# Fitting a nanobody to a helix-turn-helix regulator

The surface this nanobody covers is a patch of helices and adjoining loops on a helix-turn-helix transcriptional regulator from Micrococcaceae. Leucine, methionine, isoleucine, proline and valine give the patch a hydrophobic character, with polar and acidic side chains alongside them.

Target sequence: MRLKNRDLLRAMVIVQEDVDTARKTGRPIPASKTPQRALADRAGVTGGFINHLTSGRRKSCEPRTAERISEALQIPLDVLFDSDETHGRSKKVSPKK

Starting nanobody: QVQLVESGGGLVQAGGSLRLSCAASGSTFSIYFMGWYRQAPGKERELVAAINTRTGAIYYADSVKGRFTISRDNAKNTVYLQMNSLKPEDTAVYYCAAETTGRTGGYWGQGTQVTVSS

A model of the two together, with the target as the first chain:
């Protein structure tokens, strides 16, 4: 499955920019964001794999991994990942079913 | 089953503000994710802001960061989009969407028009 909204993933997972911002401003990292290691453990992948997804070095993953990431972050699978992936063409989606 | 009703759209001058509301009714206990999408004529629909209603994690698209604020009512059934410093490029139909646990797909409102004149 292809990651279709990297910025959404980065909003839910602690990334280096969050750590840098916290250091510069003295504010804590939002408690609502998930550490990359915790996500990796719950998804059954390495922390490096998660880092590659958040950085854009990796653009896809196995369907089961996508499901586990979506479930762990409580983000809808079809909001975060595109099911048609290597062949598909993402199209505008009707506001209705 | 969930029904979503958007309100608060309209015509506004650039630099102005609008507040959109999305009231959810029905089986709302299973909602875990709510978002605002927008679609301008001839463009693909984009996710503008979202909130995970269980964790509180919030997303904004880069184009609206610092100008738009998503929030949720204490009753947990209404989500707001406060839109400040509006620009003509914010002109679109804005849709509220909600996701529920289980296998059912997402729910969508009918959309509300936002028009920002220069």

Every structure here is computed, and every verdict on binding is predicted from a modelled interface, with nothing measured. Numbering runs sequentially along each chain and follows no antibody scheme.

In the starting model, the binder's CDR1 loop lays Y32 against target Q74, I75 and P76, and F33 against target P76 and V79. CDR2 reaches from target Q74 across to D7, L8, A11 and M12, while CDR3 touches target P76. Each trial makes one swap in the current lead, the best design so far, and is judged against it.

## Trial 1: A57Q

What happens when the binder's small A57, in CDR2, becomes a longer, polar glutamine?

Prediction: A57Q comes out behind, and the starting design stays. Alanine rests against target M12 and S32, whereas the glutamine variant cannot be placed reliably. The longer side chain may lack room there.

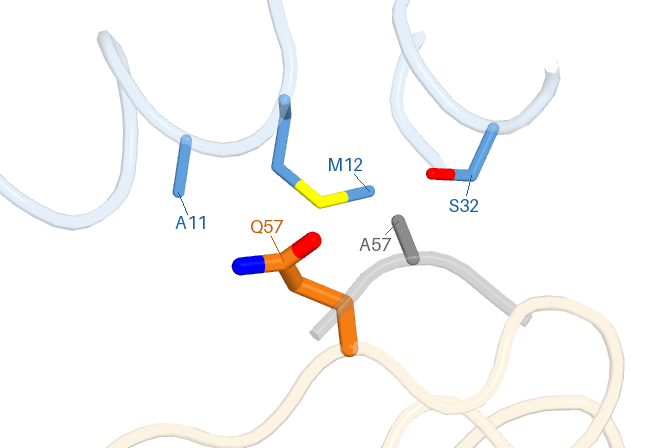
A57Q beside target A11, M12 and S32, with the old side chain gray, the new one orange and target residues blue. Each close-up shows one of several predicted models, with close polar atoms joined by dashes; some don't hold up in repeat predictions, and the text doesn't count them.

## Trial 2: T53I

How does the binder fare with hydrophobic isoleucine in place of T53 in CDR2?

Prediction: T53I is expected to enhance affinity and joins the current lead. Neither side chain keeps a consistent contact with the target, so the contacts do not explain the gain.

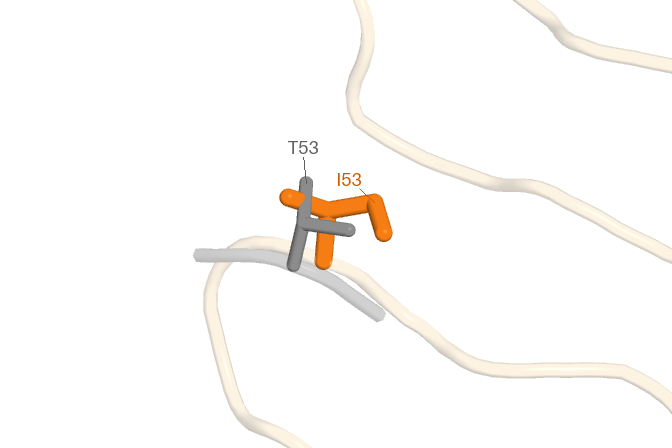
T53I, with no target residue near enough to be drawn.

## Trial 3: Y59K

What comes of trading the binder's aromatic Y59, in CDR2, for a positively charged lysine?

Prediction: Y59K is far inferior by the score and is dropped. Tyrosine lies against target N5, D7, L8 and A11 and hydrogen-bonds to N5. Lysine could in principle pair with D7, but the variant finds no dependable binding arrangement. A flexible chain is probably a poor substitute for the broad ring.

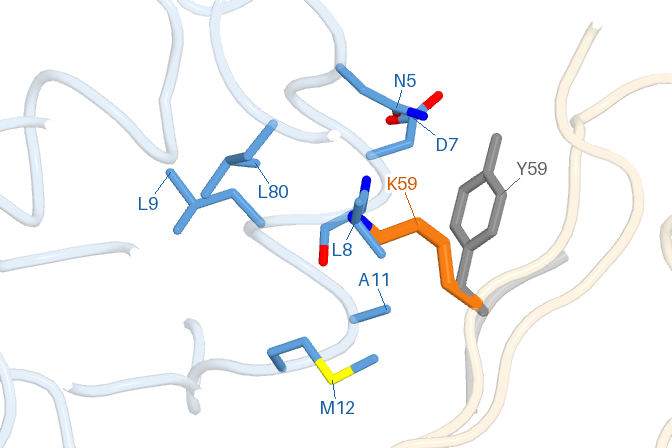
Y59K laid onto the earlier design's pose, near target N5, D7, L8, A11 and M12.

## Trial 4: A57I

Does a branched, hydrophobic isoleucine suit binder position 57?

Prediction: A57I is expected to reduce affinity sharply, so alanine stays. Its contacts with target M12 and S32 give way to an uncertain placement of the binder. Methionine is usually a good partner for isoleucine, which suggests that the trouble is size.

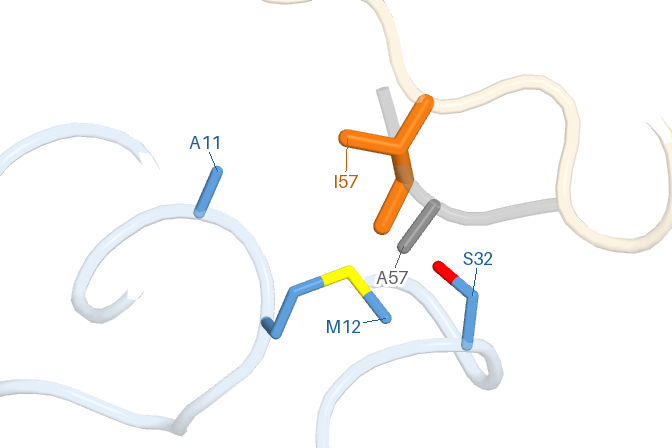
A57I with target A11, M12 and S32.

## Trial 5: A57P

What if the binder's A57 becomes a compact, rigid proline?

Prediction: A57P comes out far behind and is set aside. The model no longer settles on a fit like alanine's against target M12 and S32. Proline adds bulk, restricts the backbone and removes an amide hydrogen, any of which could disturb CDR2.

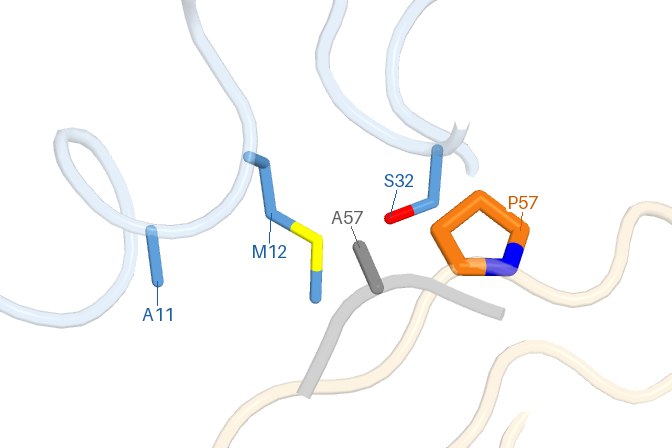
A57P next to target A11, M12 and S32.

## Trial 6: Y59N

Can asparagine, a smaller hydrogen-bonding residue, stand in for the binder's Y59?

Prediction: By the score Y59N is greatly inferior, and tyrosine is kept. The ring spans target N5, D7, L8 and A11, while the asparagine variant has no trustworthy pose. A short amide probably cannot cover the same surface.

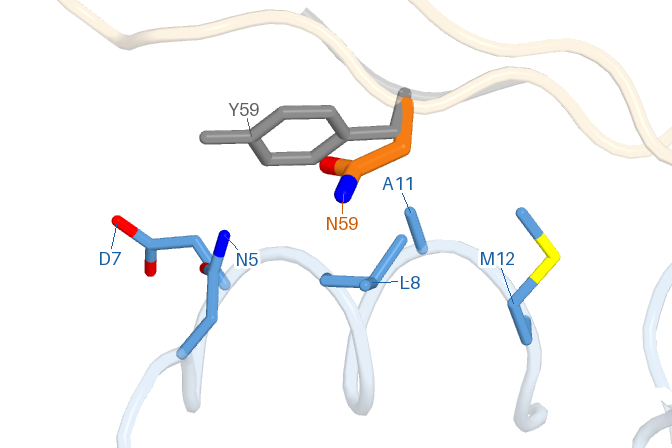
Y59N overlaid on the earlier design's pose, with target N5, D7, L8, A11 and M12.

## Trial 7: A57L

How does leucine, which branches farther from the backbone than isoleucine, do at binder position 57?

Prediction: A57L falls far behind the current lead and is discarded. Alanine's fit against target M12 and S32 is replaced by no clear arrangement. Moving the branch point apparently does not relieve the crowding.

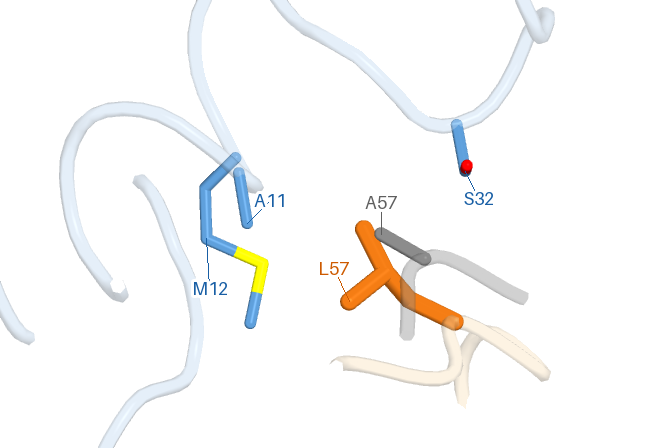
A57L alongside target A11, M12 and S32.

## Trial 8: F33Y

What does adding a hydroxyl to the binder's F33, in CDR1, do?

Prediction: F33Y is expected to reduce affinity greatly and is not kept. Phenylalanine sits on target I75, P76 and V79, all nonpolar, and with tyrosine the binder's position becomes doubtful. The hydroxyl may lack either space or a hydrogen-bond partner.

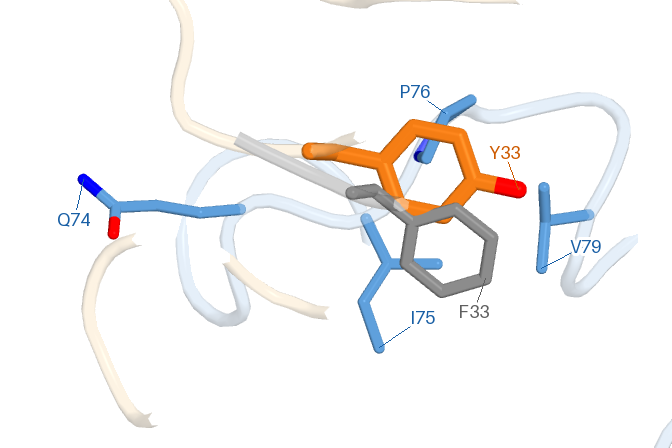
F33Y with target Q74, I75, P76 and V79.

## Trial 9: N52T

What follows when the binder's N52, in CDR2, becomes threonine?

Prediction: N52T comes out ahead and is carried forward with T53I. Asparagine touches target M12 and hydrogen-bonds to the backbone of target L73. Threonine keeps the M12 contact without that bond. Its methyl group may suit the methionine, though the contacts alone do not account for the gain.

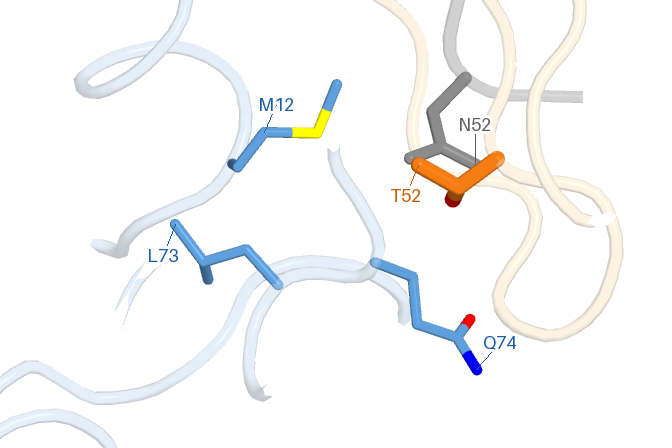
N52T near target M12, L73 and Q74.

## Trial 10: G105D

How does the binder respond to an acidic aspartate in place of G105 in CDR3?

Prediction: G105D is far inferior by the score, so glycine remains. Glycine has no lasting contact with the target, and the variant cannot be positioned with confidence, so the contacts offer no explanation. The loop may need glycine's backbone freedom.

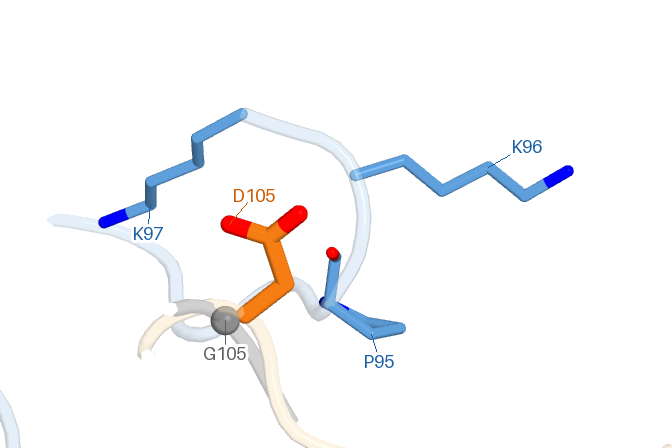
G105D with target P95, K96 and K97.

## Trial 11: A57F

Is a flat, aromatic phenylalanine a match for binder position 57?

Prediction: A57F is expected to reduce affinity steeply, leaving the current lead unchanged. Alanine nestles against target M12 and S32, but the ring yields no convincing complex. As with glutamine, isoleucine, proline and leucine, limited space is the simplest reading.

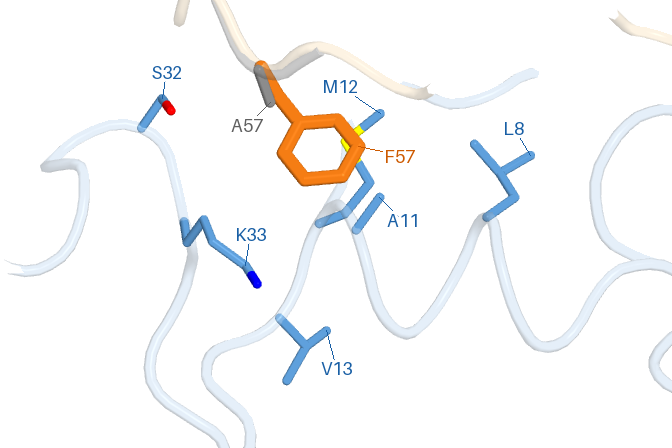
A57F laid onto the earlier design's pose, among target L8, A11, M12, V13, S32 and K33.

## Trial 12: R103I

What is the effect of swapping the binder's charged R103, in CDR3, for isoleucine?

Prediction: R103I comes out far behind, and arginine is retained. Neither residue touches the target consistently, yet the binder shifts its pose. Direct contacts do not explain the loss, although arginine might help shape the loop.

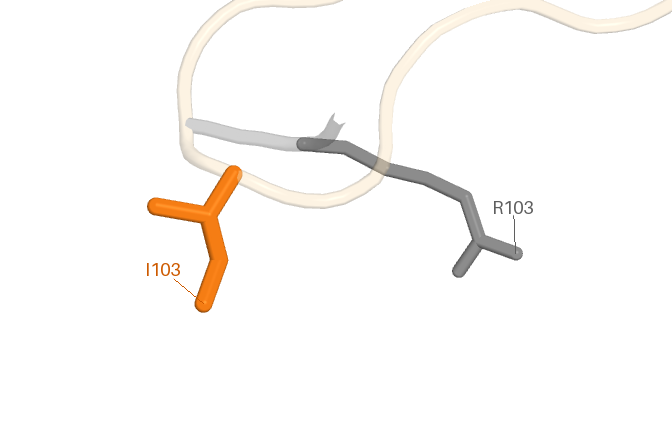
R103I with the old binder laid onto the new pose and no target residue close enough to draw.

## Trial 13: F33W

How does tryptophan's larger ring system do in place of the binder's F33?

Prediction: The score rates F33W as much inferior, and it is dropped. Phenylalanine contacts target I75 and P76 in the current lead, whereas the tryptophan variant has no well-defined placement. Taken with F33Y, this suggests that the ring's exact size and shape matter.

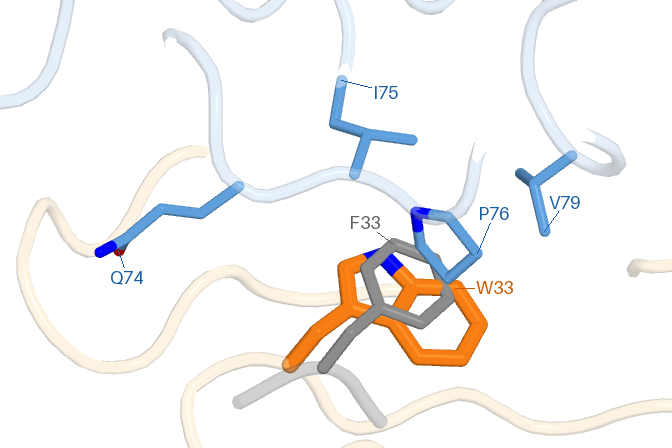
F33W beside target Q74, I75, P76 and V79.

## Trial 14: E99W

What happens when tryptophan replaces the binder's acidic E99 in CDR3?

Prediction: E99W is expected to enhance affinity greatly and enters the current lead. Glutamate touches only target P76. Tryptophan covers both P76 and V79 and hydrogen-bonds to target D78, while the binder's F33 regains contact with V79. The indole plausibly suits this spot because it offers a broad nonpolar face and a hydrogen-bond donor. Removing a negative charge near D78 may also help.

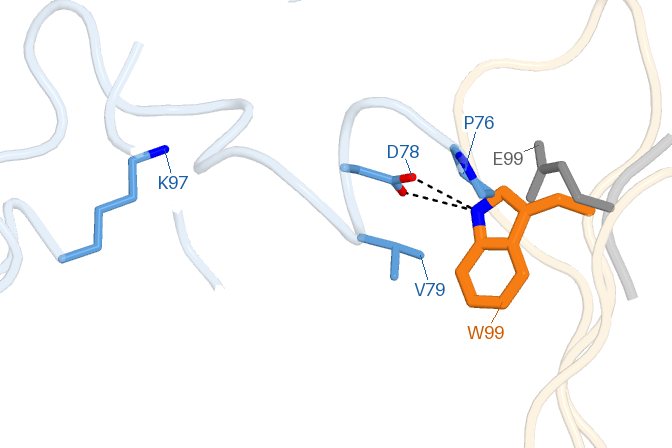
E99W with target P76, D78, V79 and K97.

## Trial 15: F33R

Can a long, positively charged arginine take over from the binder's F33?

Prediction: F33R finishes far behind, so phenylalanine stays. Its ring rests on target I75, P76 and V79, and with arginine the model finds no reliable fit. Burying a charge against those nonpolar residues is probably costly.

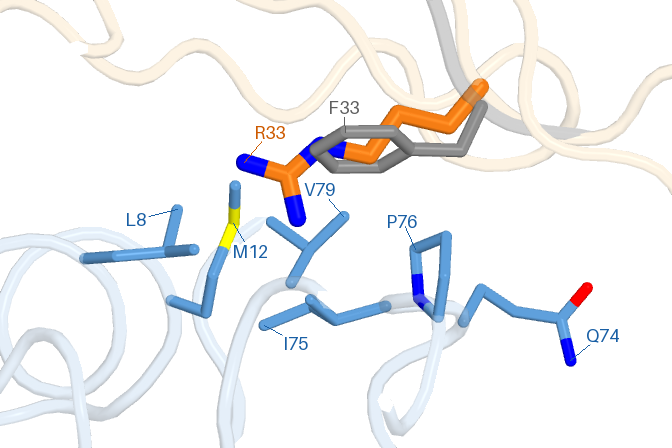
F33R overlaid on the earlier design's pose, with target L8, M12, Q74, I75, P76 and V79.

## Trial 16: Y59L

What if the binder's Y59 becomes leucine, hydrophobic but not aromatic?

Prediction: Y59L is expected to reduce affinity by a wide margin and is set aside. Tyrosine reaches target D7, L8 and A11, but leucine reaches only L8. Hydrophobicity without the ring's breadth appears insufficient.

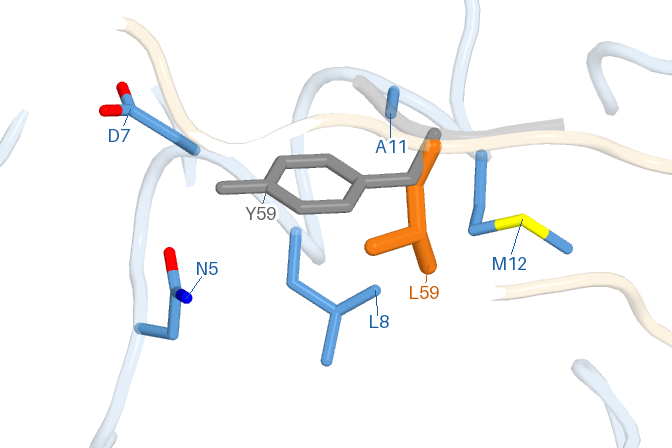
Y59L near target N5, D7, L8, A11 and M12.

## Trial 17: Y59R

How does arginine, with its flat, charged tip, fare at binder position 59?

Prediction: Y59R is far inferior by the score, and tyrosine stays. Arginine keeps the contacts with target D7, L8 and A11 and adds a salt bridge to D7, while the binder's Y32 gains contact with target I75. These contacts do not explain the loss. Ordering a flexible side chain and stripping water from its charge may cost more than the salt bridge returns.

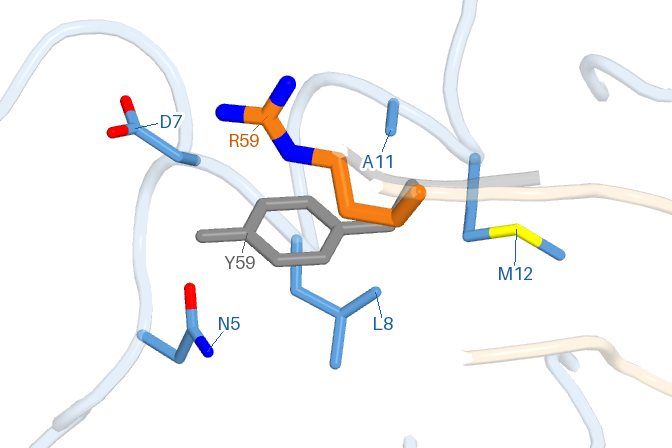
Y59R with target N5, D7, L8, A11 and M12.

## The resulting design

The best design carries T53I, N52T and E99W, and it comes out far ahead of the starting nanobody in the prediction, with a confidently modelled interface.

Final sequence: QVQLVESGGGLVQAGGSLRLSCAASGSTFSIYFMGWYRQAPGKERELVAAITIRTGAIYYADSVKGRFTISRDNAKNTVYLQMNSLKPEDTAVYYCAAWTTGRTGGYWGQGTQVTVSS

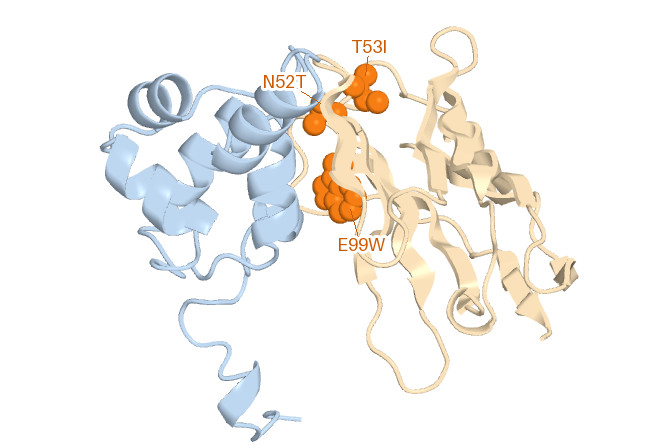
The whole final complex, with the target pale blue, the binder pale orange and the changed side chains T52, I53 and W99 as orange spheres.

## What this target wants from a binder

The predictions favor aromatic side chains over the target's nonpolar I75, P76 and V79. Binder position 33 does best with phenylalanine, ahead of tyrosine, tryptophan and arginine. Position 99 favors tryptophan over glutamate, with an indole that also hydrogen-bonds to target D78. The binder's Y32, never varied, adds contact with target Q74 and P76.

In CDR2, the predictions favor tyrosine at 59 across target D7, L8 and A11, a small alanine at 57 against target M12 and S32, and threonine at 52 beside target M12 and Q74. Isoleucine at 53 is preferred despite having no persistent contact.

The swaps to avoid, by these predictions, are those that enlarge binder position 57, remove the ring at 59, or add bulk or polarity at 33. G105D and R103I also fare badly, so a CDR3 residue without a lasting target contact is not necessarily free to change. Polar bonds alone are a poor guide on this surface: a design can give up a hydrogen bond and come out ahead in the prediction, or gain a salt bridge and fall far behind.